Designing a nanobody against a DUF6314 domain-containing protein

The site on this DUF6314 domain-containing protein from Paracoccaceae posed a mixed chemical problem. Its strands presented methionines, leucines and aromatic rings alongside charged side chains, so a binder had to cover nonpolar surface without leaving polar groups buried and unpaired.

The target sequence was: MTPEHIADFAGRWQLSRRIDDAQAGQVLTFDGLCEIAQTKDGGDWLYREEGHMTLPDGGRMAGTRQYLWRQVGQTIAVFFEDGRFFHDFALEPSVSADHWCDPDQYAVSYDFEDWPNWSATWTVKGPRKDYVMATKFAKFLEK

The starting binder was a nanobody of 113 residues: DVQLVESGGGLVQPGGSLRLSCAASESLASLGNLAWYRQGPGEQRELVAVIDPDGMQNYADSVKGRFTISRDNAKNMVYLLMSNLRPEDTAVYYCNRLGRGPWGQGTQVTVSS

Backbone model:
Amino acid sequence: MTPEHIADFAGRWQLSRRIDDAQAGQVLTFDGLCEIAQTKDGGDWLYREEGHMTLPDGGRMAGTRQYLWRQVGQTIAVFFEDGRFFHDFALEPSVSADHWCDPDQYAVSYDFEDWPNWSATWTVKGPRKDYVMATKFAKFLEK
Amino acid sequence: DVQLVESGGGLVQPGGSLRLSCAASESLASLGNLAWYRQGPGEQRELVAVIDPDGMQNYADSVKGRFTISRDNAKNMVYLLMSNLRPEDTAVYYCNRLGRGPWGQGTQVTVSS
Repeated sequence: MTPEHIADFAGRWQLSRRIDDAQAGQVLTFDGLCEIAQTKDGGDWLYREEGHMTLPDGGRMAGTRQYLWRQVGQTIAVFFEDGRFFHDFALEPSVSADHWCDPDQYAVSYDFEDWPNWSATWTVKGPRKDYVMATKFAKFLEK
Repeated sequence: DVQLVESGGGLVQPGGSLRLSCAASESLASLGNLAWYRQGPGEQRELVAVIDPDGMQNYADSVKGRFTISRDNAKNMVYLLMSNLRPEDTAVYYCNRLGRGPWGQGTQVTVSS
């Protein structure tokens, strides 16, 4: 079973992220919560993360991230909080796409085959970038 | 190599605000993580804030809620907005690519009554 509608993502998710930065020779991790909820005007959905990044030396830093999500047919369009388009993905069990953002090559894959567990993986390569960012989401169980 | 030049430091009273600037010699959009560090008298350099290529902001617990890191890719600038400053924020502040490449001269921030 896989998601068919943006509302299937509603609620709170426990997330874990690993960033393998080959250019810097570093591994960073992030652990926290993600909340996906429709905005008050009933249009777009707010994707919000908060948690802690763990540095290679074990230090921790508090971090946050936001996007806007919008369903367009059978796809979810993702926007930065200032409204600029970021990317989209189809609501299929597994989906991949390449994006050229000069001078960098971005590739994303989403995996919904173990729903409600899901993941997103970014591979980014450019003159000053070479990293893989993998994020895993699990439904946050309140009780 | 990528050059990062800090500016905007100064003397400020406790509770005050300053905005530090970091100018990059190359397109900021093509760079990876960018960070502010600080080094107080007789202390080791410590990481204060990080902004990733997608705009995720990360802060040391000691400054969360008071400091804001941002980037302006069009101007090739990274900023650190510091508010509600305390004497323990007194340090030389450095902009860096999360520990990569040469360190600049830094910019001095002094918080004193």

All structures and outcomes described here were computed rather than measured, and real binding may differ. Residues are numbered sequentially along each chain, not by an antibody scheme.

In the starting model, the binder's CDR2 lay along a target strand, with Q57 and Y59 making backbone hydrogen bonds to target T64 and A62. Binder D52 formed a salt bridge with target R65, while binder L47 and V50 together covered target M53, L55 and M61. CDR1 met target P103, R128 and K129, and CDR3 reached target Q23 and A24. Each step made one replacement in the current lead, the best binder up to that point.

The first step, L98Y in CDR3, was strongly disfavored by the calculation. The leucine had only grazed target Q26 and L28, and with tyrosine the binder could not be placed reliably. The larger, more rigid ring may not have fitted, but there were no dependable contacts to confirm this.

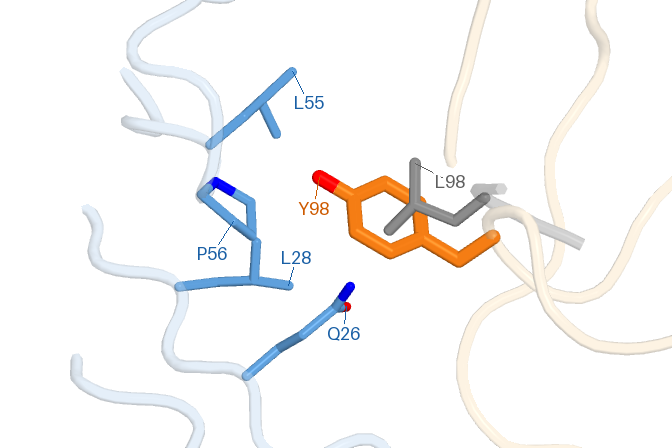
Binder L98Y near target Q26, L28, L55 and P56, with the old side chain in gray, the new one in orange and target residues in blue. Dashes in these pictures mark polar contacts in a single prediction; a bond that most other predictions lack is treated as absent in the text.

M56F, in CDR2 of the starting design, brought a large predicted loss. The methionine had rested against target F30, G63, T64 and R65, whereas phenylalanine gave no trustworthy arrangement of the complex. A flexible chain may have adapted to these surroundings more easily than a flat ring.

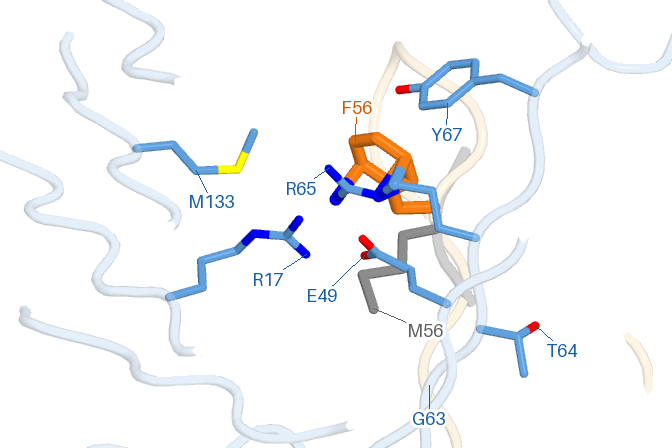
Binder M56F with target residues including G63, T64, R65 and Y67.

With N58A, also in CDR2, predicted binding was greatly improved. The asparagine had pressed against target M53 and M61, while alanine only brushed these and target A62 and G63. Binder M56 also lost its packing against target F30 and G63. Since contact decreased, the benefit plausibly came from relieving crowding or from removing a polar amide from a nonpolar patch. This design became the current lead.

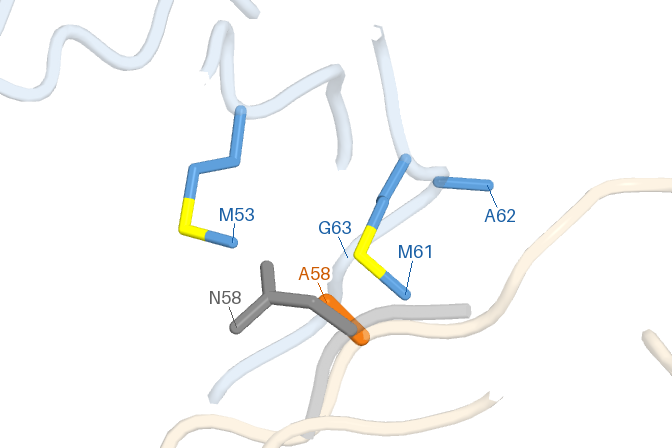
Binder N58A beside target M53, M61, A62 and G63.

In CDR1, S30I was expected to hurt. The serine had sat against target P103, and isoleucine kept that contact while also reaching target R128. The added contact did not pay, perhaps because a small polar residue suited these charged target loops better than a branched hydrocarbon.

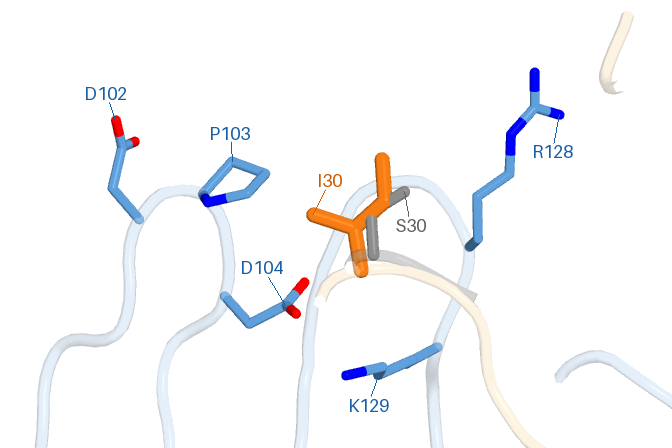
Binder S30I with target D102, P103, D104, R128 and K129.

Predicted binding was reduced by L31V at the neighboring position. Leucine had lain against target R128, but valine, one carbon shorter, made only glancing contact with target R128 and K129. Arginine offers a nonpolar stretch below its charged tip, and the leucine probably had the reach needed to cover it.

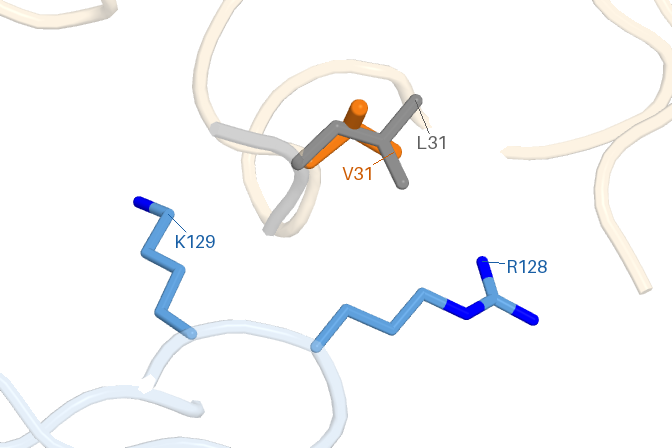
Binder L31V next to target R128 and K129.

The next step, A58F, was disfavored by the calculation. Where alanine had made little contact, the ring packed against target F30, M53, M61, A62 and G63, and binder M56 gained contacts too. However, the salt bridge from binder D52 to target R65 disappeared, as did the backbone bond from binder Q57 to target T64 and the contact of binder V2 with target R128. The ring seemed to win its packing by displacing the binder from better interactions.

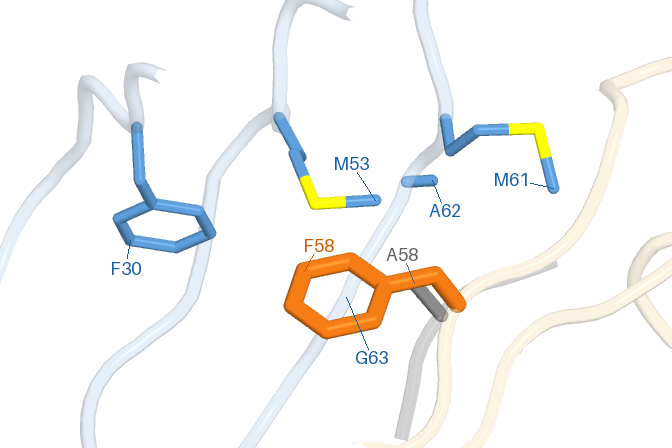
Binder A58F among target F30, M53, M61, A62 and G63.

D54N in CDR2 was predicted to be severely damaging. Like the aspartate, asparagine made a backbone hydrogen bond to target Y67 and lay against target F86, and it added contact with target M133. Elsewhere, binder L98 settled against target L28 and binder R97 no longer sat near the like-charged target R128, but binder D52 lost its salt bridge to target R65. Losing that bridge and a negative charge from the loop probably outweighed the rest.

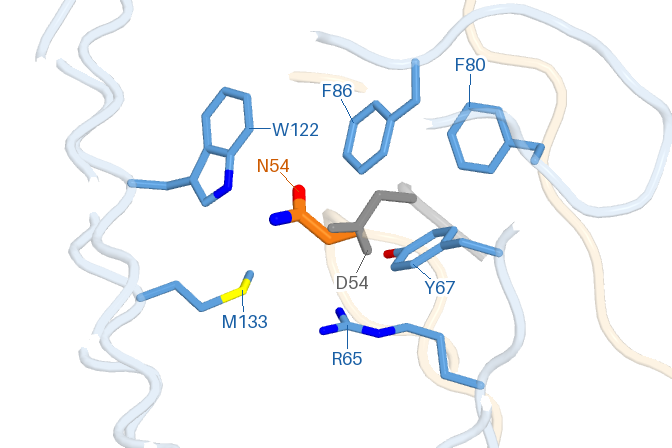
Binder D54N with target residues including R65, Y67, F86 and M133.

A large predicted loss followed S30F. Phenylalanine contacted target P103, just as serine had, and found no further partner. The contacts did not explain the size of the loss, though a large nonpolar ring may have been poorly suited to the charged residues around that proline.

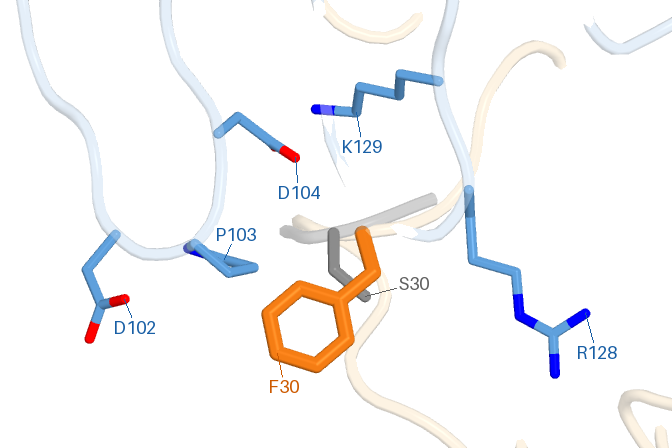
Binder S30F near target D102, P103, D104, R128 and K129.

M56F, now made in the current lead carrying A58, was expected to help. Here methionine had touched target M53 and R65. Phenylalanine kept both and added target F30 and G63, and binder D54 gained a backbone hydrogen bond to target R65. The same replacement had been strongly disfavored in the starting design, which differed only in having N58, so the alanine had plausibly made room for the ring. The design with A58 and F56 became the current lead.

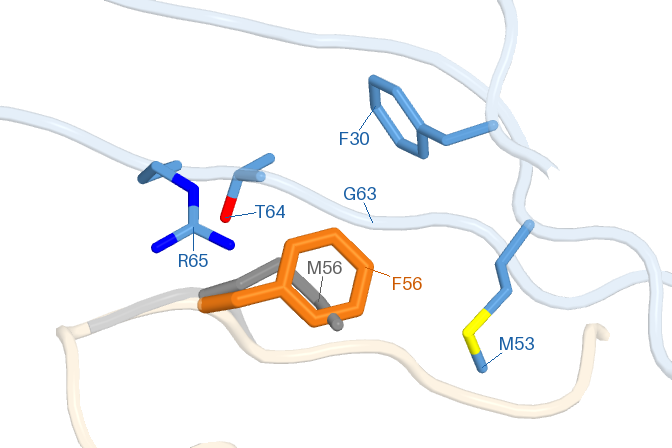
Binder M56F with target F30, M53, G63, T64 and R65.

D54P reduced predicted binding. The aspartate had made backbone hydrogen bonds to target R65 and Y67 and rested on target F86, whereas proline merely skimmed target Y67 and F80. Binder A58 gained packing against target M61, and binder R100 lost its hydrogen bond to target Q23. Proline lacks a backbone NH and restricts loop shape, and like asparagine it removed the negative charge; any of these could have contributed.

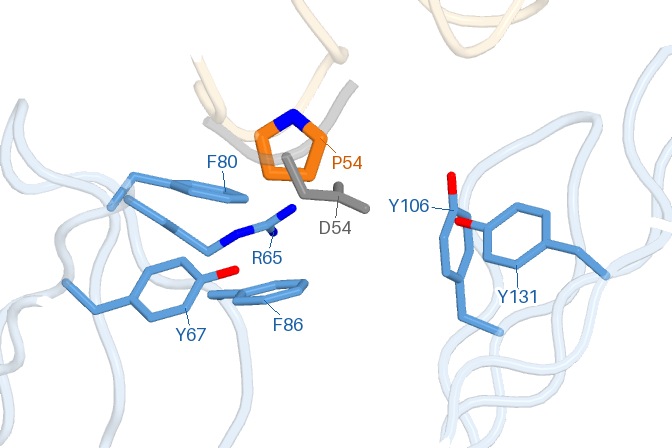
Binder D54P with target residues including R65, Y67, F80 and F86.

The calculation disfavored S30W. Despite its size, tryptophan contacted only target P103, as serine had. All three bulky replacements here were thus predicted losses, suggesting a preference for a small polar residue. The penalty did not simply follow size, since tryptophan cost less than phenylalanine.

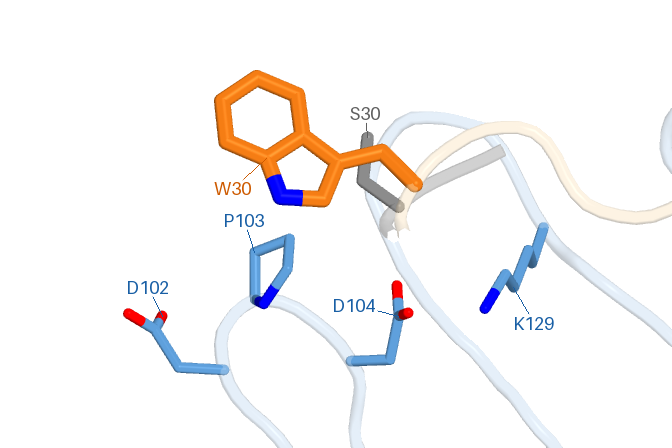
Binder S30W beside target D102, P103, D104 and K129.

Back in CDR3, L98N was predicted to be damaging. The leucine's light touch on target Q26 and L28 gave way to no consistent contact. Binder R97 gained a hydrogen bond to the backbone of target R128, but binder V50 and D54 lost their packing against target M53 and F86, respectively. Taken with the tyrosine result, this suggested that a medium-sized aliphatic residue helped seat the binder.

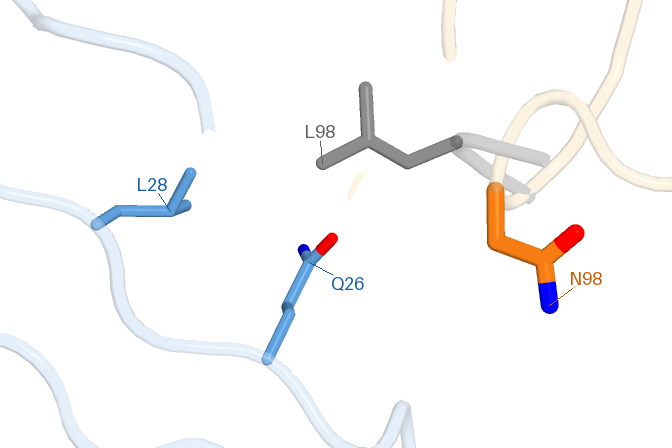
Binder L98N near target Q26 and L28.

R100G left predicted binding essentially unchanged. The arginine had hydrogen bonded to the backbone of target Q23 and lain against target Q23 and A24, while glycine made no lasting contact. Those interactions apparently added little, perhaps because ordering a long, well-solvated side chain costs about as much as it returns. The current lead kept R100.

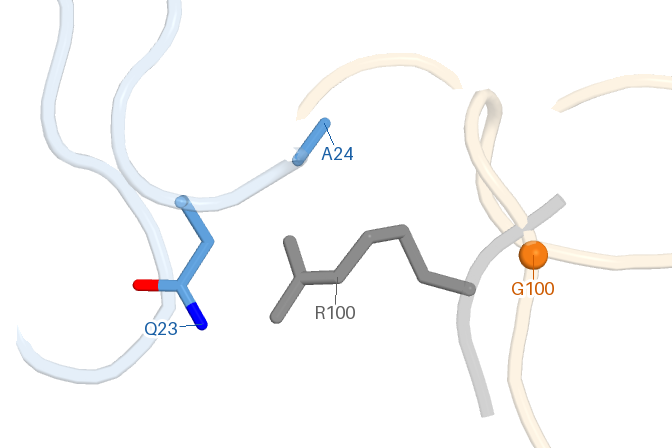
Binder R100G beside target Q23 and A24.

Y59V in CDR2 was predicted to be tolerated, with no clear gain. Valine preserved the hydrogen bond to target A62, which joined two backbones and so did not require the tyrosine ring. Binder D54 gained hydrogen bonds to target Y106 and Y131, while binder D1 lost a salt bridge to target R128, and these shifts may have offset each other. The replacement was not carried forward.

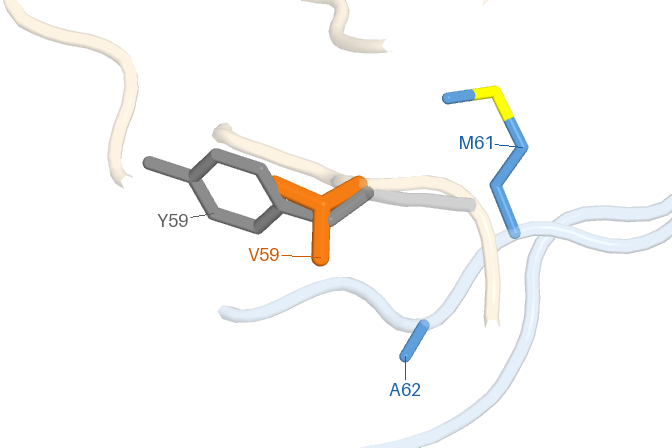
Binder Y59V alongside target M61 and A62.

Predicted binding fell sharply with A58I. Alanine had sat lightly over target M53, M61, A62 and G63, and isoleucine yielded no reliable model of the complex. Alanine had now been favored over three larger residues. Isoleucine fared worse than the bigger phenylalanine, possibly because its branch placed bulk right beside the backbone, where the two chains ran close together.

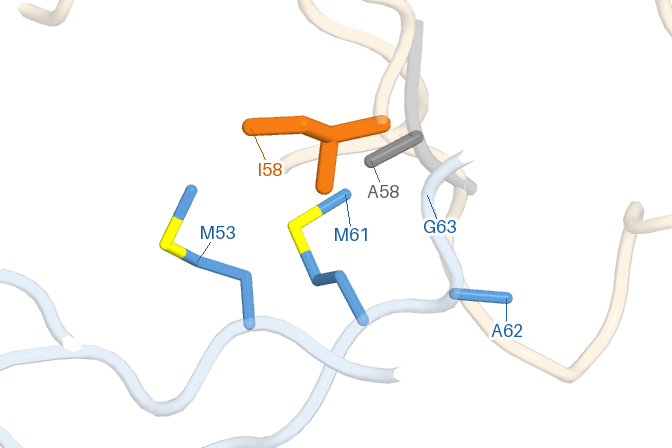
Binder A58I with target M53, M61, A62 and G63.

G32F in CDR1 was predicted to be advantageous. Glycine had scarcely reached target R128 and K129, whereas phenylalanine lay against target I19, D21, Y131 and M133. The ring probably helped by covering a largely nonpolar patch of strand that glycine could not reach, and it did so without disrupting contacts elsewhere. F32 joined A58 and F56 in the current lead.

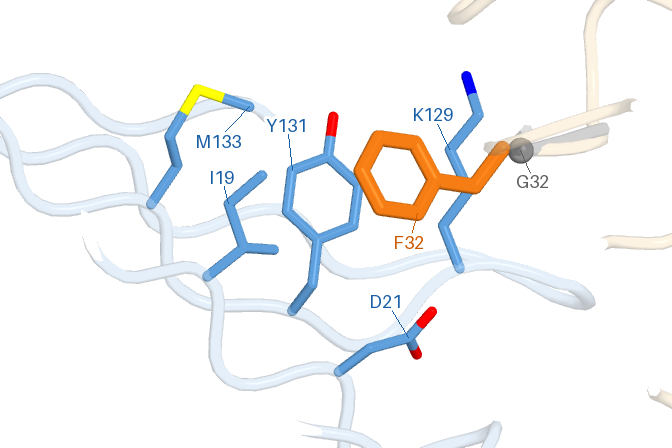
Binder G32F with target I19, D21, K129, Y131 and M133.

With P53D in CDR2, predicted binding stayed about the same. Proline had made only faint contact with target Y106 and K129. Aspartate formed hydrogen bonds to target Y106 and Y131 and a salt bridge to target K129. The cost of stripping water from the carboxylate, or of freeing a loop that proline had stiffened, may have cancelled these bonds. Proline was retained.

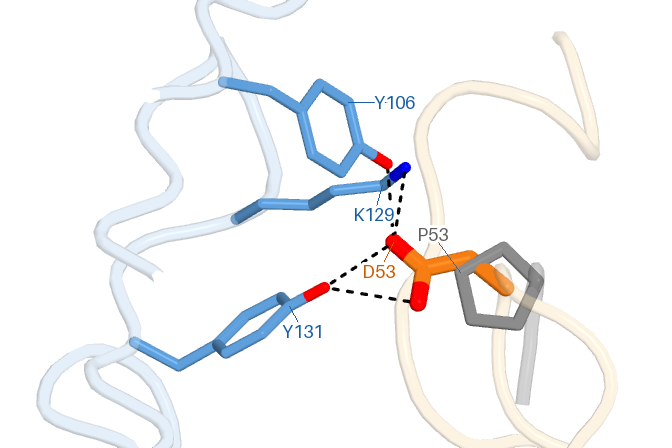
Binder P53D near target Y106, K129 and Y131.

The best design overall carried G32F, M56F and N58A. The calculation strongly favored it over the start, and its interface was modelled with confidence.

Its sequence was: DVQLVESGGGLVQPGGSLRLSCAASESLASLFNLAWYRQGPGEQRELVAVIDPDGFQAYADSVKGRFTISRDNAKNMVYLLMSNLRPEDTAVYYCNRLGRGPWGQGTQVTVSS

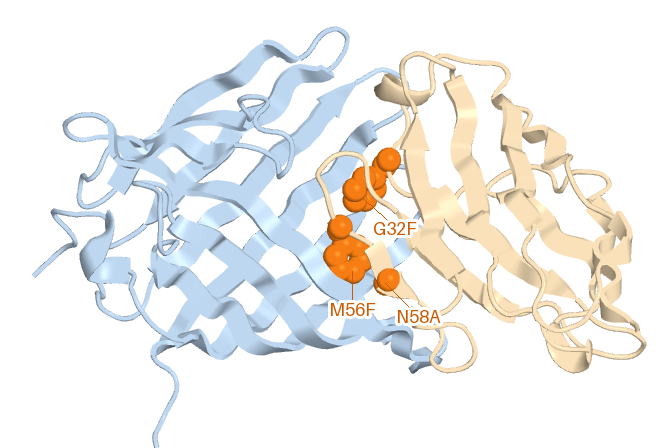
The whole final complex, with the target in pale blue, the binder in pale orange and the side chains changed by G32F, M56F and N58A as orange spheres.

For this target, the predictions favored a binder with aromatic rings on two largely nonpolar patches: binder F32 over target I19, Y131 and M133, and binder F56 against target F30 and M53. Position 58 did best with a small alanine, and F56 was favored only once that alanine was present. Around these, the favored design kept the backbone pairing of binder Q57 and Y59 with the target strand, the acidic binder residues D52 and D54 near target R65, leucines at binder positions 31 and 98, and serine at 30. Binder positions 53, 59 and 100 each tolerated the one replacement tried.

The predictions argued against bulk at binder positions 30 and 58, a shorter side chain at 31, loss of the aspartate at 54, and tyrosine or asparagine at 98. Extra contact alone was a poor guide to predicted binding, especially when it came at the expense of the salt bridge between binder D52 and target R65.